A minibinder for a UspA family protein from Methylacidiphilum

How can a small protein cover greasy side chains while accommodating the charges beside them? This site, on a nucleotide-binding UspA family protein from Methylacidiphilum, posed that problem across helices, strands and loops. All structures and binding effects described here were computed, not measured.

Target sequence: MTLEKILVGYDGSEKAKKALSLALKMAKAWGSKITVLAVSHPPEFDQDTQFDLERRKIVSELKWAMEKAAEEKVEVEIKTTMGDPADNIIRLAREGKFDLVVLGRRGLSRIGYWLTGSVSERVLRHSPCSILIVE

Starting binder: EDEEVRRRFSEFLRALRRYLPDDDDPDDDFGVELYFNTPDHIYRFIFVVIGKRIIPEPRTRRRLDDDDR

Predicted structure:
């Protein structure tokens, strides 16, 4: 079984952190490379403050991910995009020829664009590779 | 065919267990769903992690496309 490239969908939620932690341990076991994908909501054009706050939130959440990866001594690439999380996950998994997509499972109380149950279903239906969902 | 998927799942579990024993566990109970996507079928495995133990669910093979209705 080859597990060379792992894509982790990440929004900073506790479930996403749990999923990333598991992905890091798997990468350590197989010597895999991890790409962490954060998908942000487009800002409202006439409100620079909202854009800055969204950007700062993403950076803060990615700092945790990078610190965790360093603790595990796992090579991690960070990517950020805007738009629909499912489309971005599916597209990057295909274009980057990833072997596994790792996602955190959503609860109904989660805030965030890509963490709805429909995002998980679309990724399951259209993913070019295997998928691990962490609850 | 099904044996190959089971073998890949077993290899996945064995590798995962190498990393679990070092942590007694702060967050001990979480479920995991693993989907092996092939061109024709999606194989779904459900298991639970309790502390550093992995307990597989008996339903580890489903070959249903969209006709679970």
């Amino acid at each position: 079984m080859t597990l060379e490239k792992i894509l982790v969908g990440y929004d900073g939620s506790e479930k996403a952190k749990k999923a990333l932690s598991l992905a890091l341990k798997m990468a350590k076991a197989w010597g895999s490379k991890i790409t962490v994908l954060a998908v942000s909501h487009p800002p409202e054009f006439d409100q620079d403050t909202q854009f800055d706050l969204e950007r700062r939130k993403i950076v803060s959440e990615l700092k945790w991910a990078m610190e965790k990866a360093a603790e595990e001594k796992v090579e991690v690439e960070i990517k950020t995009t805007m738009g629909d999380p499912a489309d971005n996950i599916i597209r990057l998994a295909r274009e980057g020829k990833f072997d596994l997509v790792v996602l955190g499972r959503r609860g109904l109380s989660r805030i965030g664009y890509w963490l709805t149950g429909s995002v998980s279903e679309r990724v399951l239906r259209h993913s070019p590779c295997s998928i691990l969902i962490v609850e | 065919e099904d044996e190959e998927v089971r073998r890949r799942f077993s290899e996945f579990l064995r590798a995962l267990r190498r990393y679990l024993p070092d942590d007694d566990d702060p967050d001990d109970d979480f479920g995991v769903e693993l989907y092996f996507n092939t061109p024709d079928h999606i194989y779904r495995f459900i298991f639970v992690v309790i502390g550093k133990r992995i307990i597989p669910e008996p339903r580890t093979r489903r070959r249903l496309d969209d006709d679970d209705r």

The 69-residue starting binder, the first parent sequence, had no reliably predicted position on the target. Substitutions always refer to the binder, and each candidate was compared with the parent sequence, the best design up to that point.

With F30H+V32P+E33S in the first strand, the binder was predicted to bind less avidly. Neither version docked convincingly, so contacts offered no explanation, although proline generally disrupts strands.

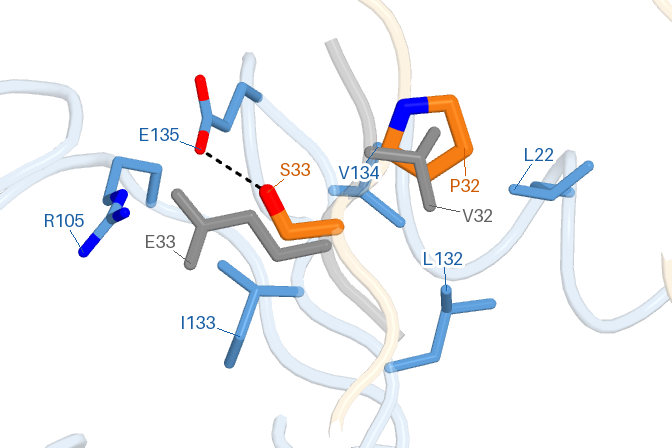
E33S and V32P near target Leu132, Ile133, Val134 and Glu135, with old side chains gray, new ones orange and target residues blue. The close-ups each come from a single predicted structure, whose polar contacts are dashed; the description keeps to bonds found in a majority of the models.

For the binder carrying L34I+Y35R, predicted association was disfavored relative to the parent sequence. This strand lost an aromatic ring and gained a charge, but again there was no trustworthy complex to interpret.

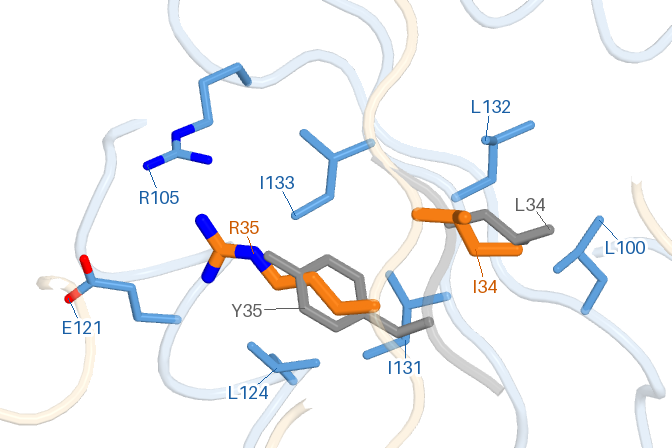
Y35R and L34I near target Leu124, Ile131, Leu132 and Ile133.

When R18K+Y19M was introduced into the first helix, predicted binding improved, giving a new parent sequence. A credible complex emerged, with Met19 against target Leu22, Lys25 and Met26, while Lys18 only grazed target Ala29. Flexible, nonpolar methionine plausibly suited that patch, though the substitutions were not tested separately.

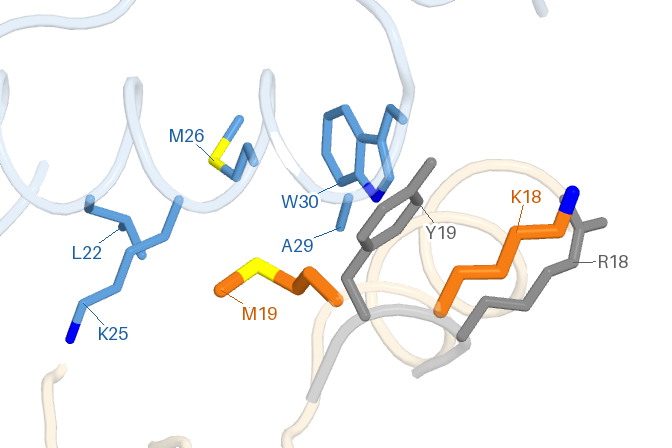
Y19M and R18K near target Leu22, Lys25, Met26 and Ala29, with the old binder laid onto the new pose.

The short version for E33D+F36L+N37T: likely worse binding, by prediction. The shorter Asp33 lost a salt bridge to target Arg105 yet stayed near the like-charged target Glu135. Thr37 exchanged asparagine's hydrogen bonds to the backbone of target Leu124 and Ser127 for contacts with Cys129 and Ser130, and Leu36 no longer touched that serine. Binder Val32 and Ile42 also lost hydrophobic contacts.

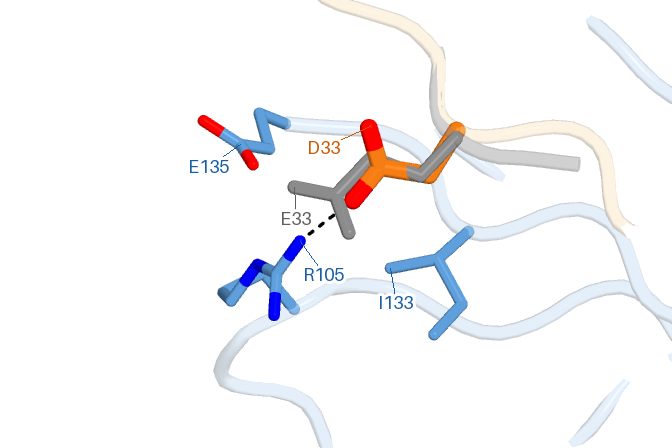
E33D near target Arg105, Ile133 and Glu135.

Predicted binding with V32I+Y35S worsened sharply, and no dependable complex remained. Val32 had rested against target Leu132 and Val134, while Tyr35 had covered target Leu124 and Ile133. Serine was probably too small to replace the ring, and isoleucine may have crowded valine's place.

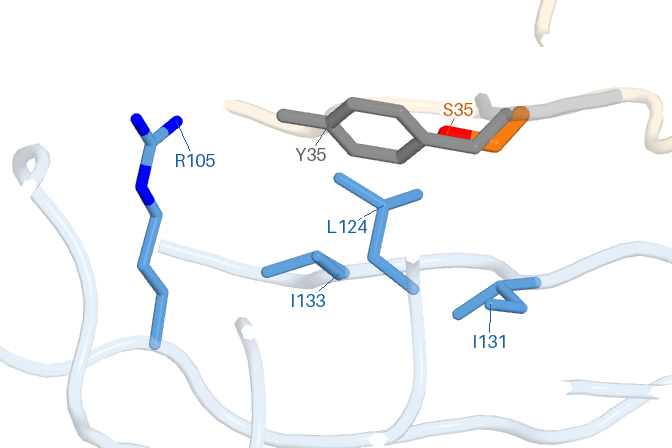
Y35S near target Leu124, Ile131 and Ile133.

With D22Q+Y35W, the binder was expected to bind more avidly, and both were carried forward. In the helix, Asp22 had lacked a steady partner, whereas Gln22 brushed target Lys25 and Lys28. Trp35 kept the contact with target Leu124 and the backbone hydrogen bond to Ile131, but lost target Ile133. These contacts did not clearly explain the gain.

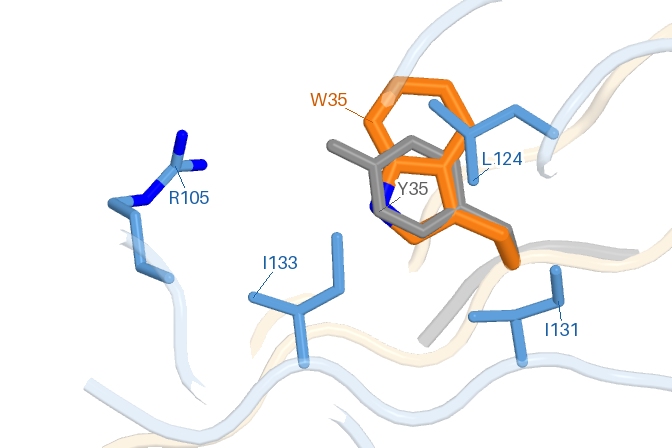
Y35W near target Leu124, Ile131 and Ile133.

For the binder carrying M19F+G31L, modelled association was strongly disfavored, with no reliable docking. Met19 had lain against target Lys25 and Met26, and Gly31 had paired its backbone with target Glu135. A rigid ring may have fitted the helical patch poorly, or leucine may have been ill suited beside the acid.

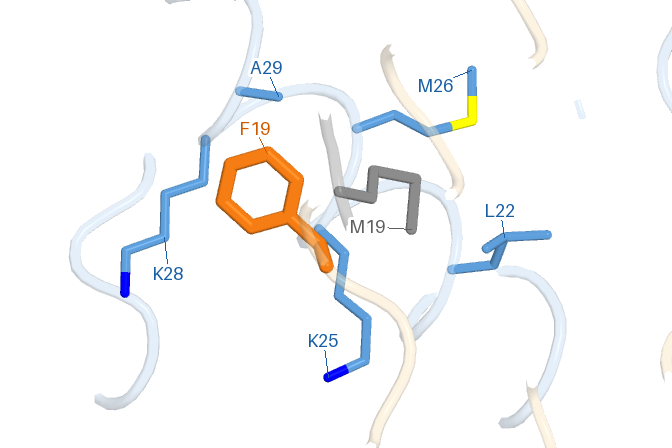
M19F near target Leu22, Lys25 and Met26.

When R8K+V32I was introduced, predicted binding weakened greatly and the placement became uncertain. Arg8, in the helix, had touched target Met1 and hydrogen-bonded to Ser130. Both candidates containing Ile32 had now lost their footing, suggesting little spare room by target Leu132 and Val134, although neither isolated that substitution.

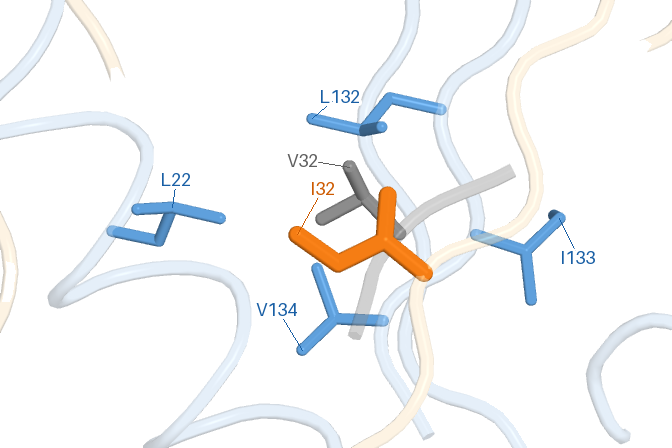
V32I near target Leu132, Ile133 and Val134.

The short version for G31R+W35F: likely better binding in the model, and a new parent sequence. Arg31 preserved the backbone hydrogen bond to target Glu135 while adding side-chain contact and a salt bridge with it. Phe35 kept target Leu124 and regained Ile133. Both charge pairing and hydrophobic coverage could have contributed.

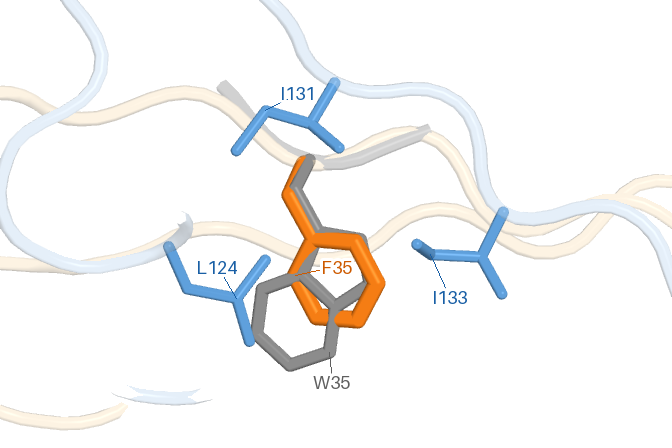
W35F near target Leu124, Ile131 and Ile133.

Computed binding with R8A+R31K+E33S worsened greatly, leaving no credible complex. Arg8 had only skimmed target Met1 and Ser130, Arg31 had paired with target Glu135, and Glu33 had sat near that same acid. Lysine retained the charge but lacked arginine's broad hydrogen-bonding group; with three substitutions, the cause stayed unresolved.

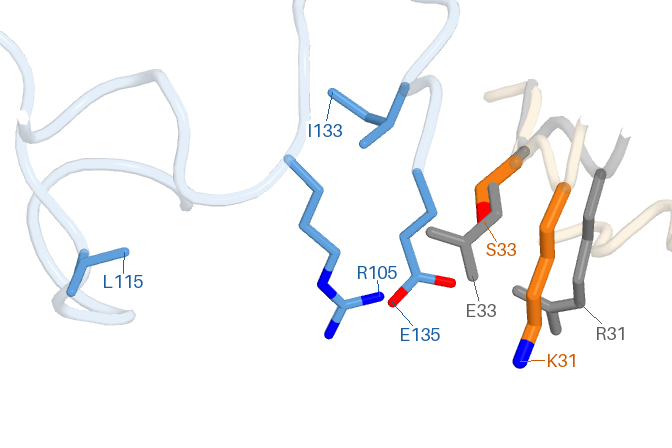
E33S and R31K near target Arg105, Ile133 and Glu135.

With D28W+F35L, the binder was predicted to bind far less avidly. Trp28, in a loop, still touched target Lys25 but gave up aspartate's salt bridge to it. Leu35 kept phenylalanine's partners and added side-chain contact with target Ile131, while binder Ile42 lost target Arg125. The missing charge pair or the missing ring may have mattered.

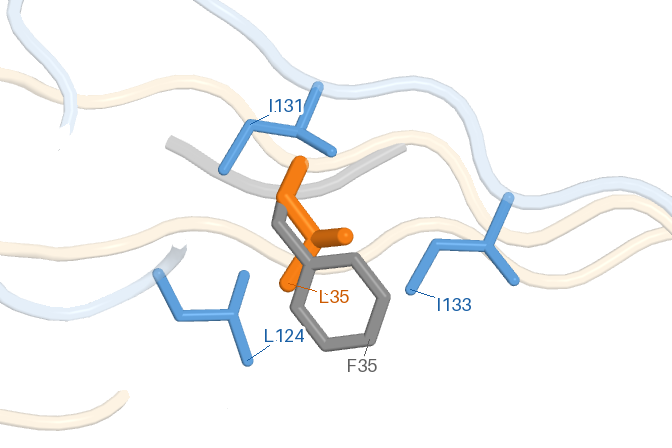
F35L near target Leu124, Ile131 and Ile133.

For the binder carrying A15I+L16F+L64K, computed association was disfavored. In the helix, Ile15 reached target Leu3 and Met26 but lost alanine's backbone hydrogen bond to Trp30, and Phe16 met target Leu22. In a loop, Lys64 replaced leucine's packing against target Arg125 with a backbone hydrogen bond. The added bulk may have shifted the helix unfavorably.

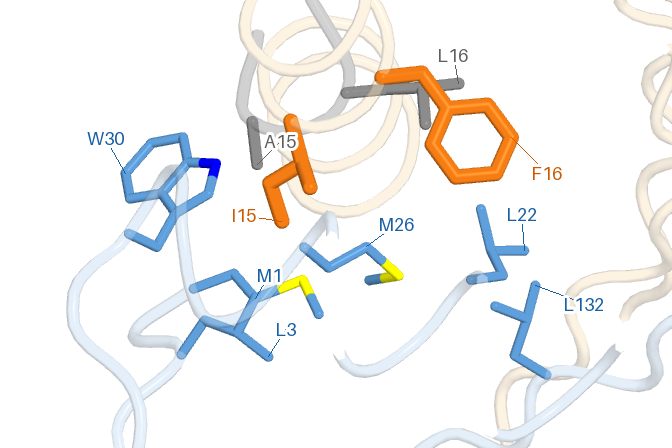
A15I and L16F near target Leu3, Leu22, Met26 and Trp30.

When E11A+K18M was introduced, predicted binding stayed about the same, and the parent sequence was retained. Ala11 still touched target Met1 without glutamate's hydrogen bond, and Met18, like lysine, merely grazed target Ala29 and Trp30. Neither helical charge appeared essential.

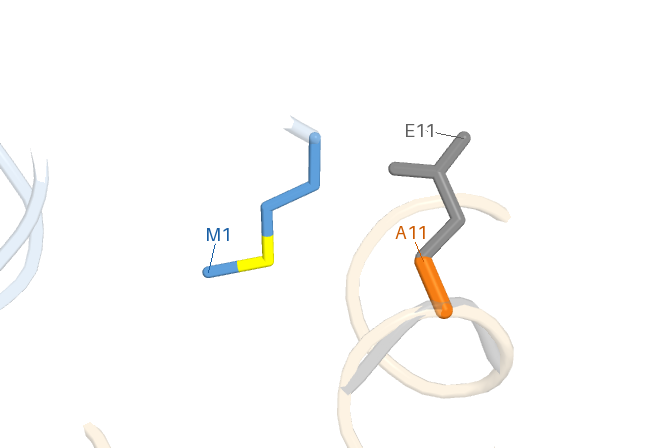
E11A near target Met1.

The short version for M19N+L64W: likely much worse binding, as modelled. Asn19 touched only target Ala29, abandoning Leu22, Lys25 and Met26, and Trp64 found no steady partner where leucine had met target Arg125. Binder Ala15, Val32 and Asn37 lost contacts too, despite gains elsewhere. A short polar amide was probably a poor cover for methionine's patch.

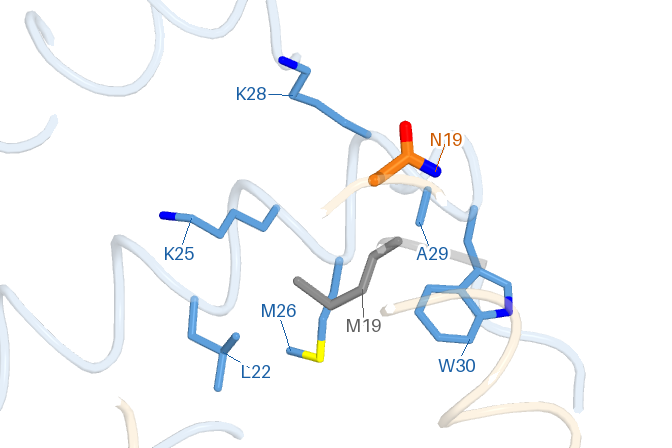
M19N near target Leu22, Lys25, Met26 and Ala29.

Predicted binding with K18R+E33S+F36I improved, and all three entered the parent sequence. Ser33 kept the backbone hydrogen bond to target Ile133 while removing a negative charge beside Glu135. Arg18 and Ile36 made only glancing contacts, but binder Phe12 gained target Trp30 and binder Met19 gained target Ala29. Reduced repulsion may have helped, though E33S had also appeared in two poorer candidates, so its context evidently mattered.

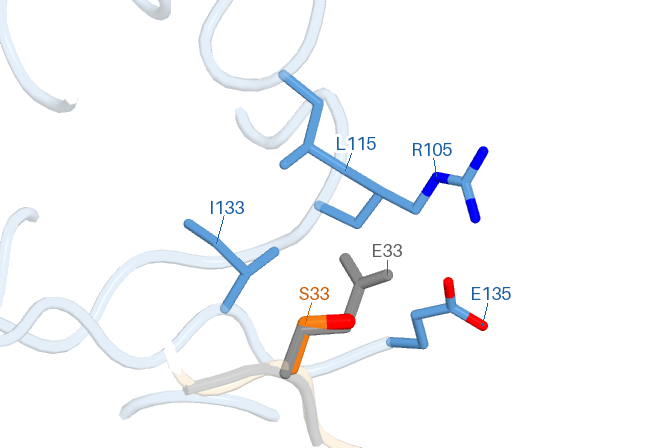
E33S near target Arg105, Ile133 and Glu135.

With S33N+F35W, the binder was expected to bind much as before, and neither was kept. Asn33 added a hydrogen bond to target Glu135, and Trp35 matched phenylalanine's contacts with target Leu124 and Ile133. These seemed acceptable alternatives in combination.

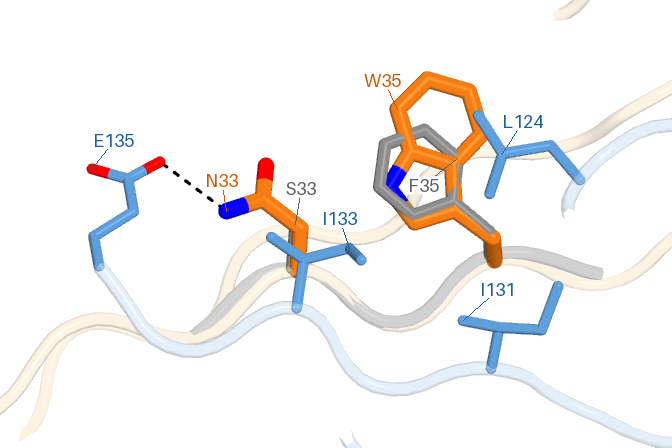
F35W and S33N near target Leu124, Ile133 and Glu135.

The best design overall therefore carried Y19M+D22Q+G31R+E33S+Y35F+F36I, with position 18 back at its original arginine. It was predicted to bind far better than the starting binder, through a confidently modelled interface.

Final binder: EDEEVRRRFSEFLRALRRMLPQDDDPDDDFRVSLFINTPDHIYRFIFVVIGKRIIPEPRTRRRLDDDDR

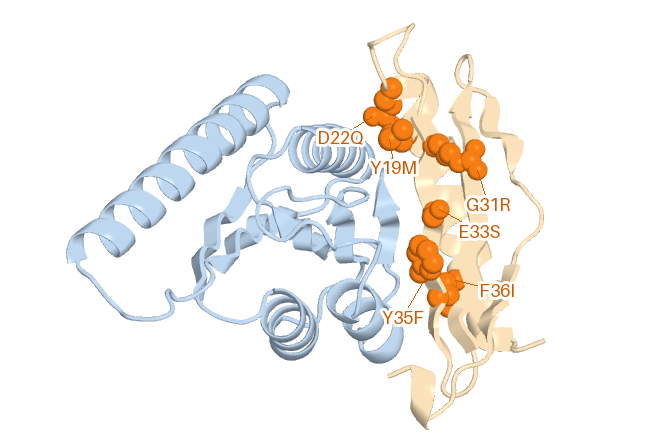
The final complex, with the target pale blue, the binder pale orange and side chains that differ from the start as orange spheres.

For this target, the predictions favored a binder strand pairing through positions 31, 33 and 35 with the backbone of target Glu135, Ile133 and Ile131. Its preferred side chains were arginine at 31, compact valine at 32, a neutral polar residue at 33, an aromatic ring at 35 over target Leu124 and Ile133, and asparagine at 37 to reach the target's backbone. In the binder helix, they favored flexible methionine at 19 against target Leu22, Lys25 and Met26, with small Ala15 and aromatic Phe12 beside target Trp30.

Around this core, binder Asp23 and Asp28 paired with target Lys25, binder Arg44 with target Glu135 and binder Arg62 with target Glu121, while binder Arg8 hydrogen-bonded to target Ser130 and binder Ile42 and Leu64 lay against target Arg125. The predictions argued against proline or extra bulk at 32, nonaromatic residues at 35, rings or short polar groups at 19, and removing the acid at 28. Because every candidate combined substitutions, each preference remained an inference.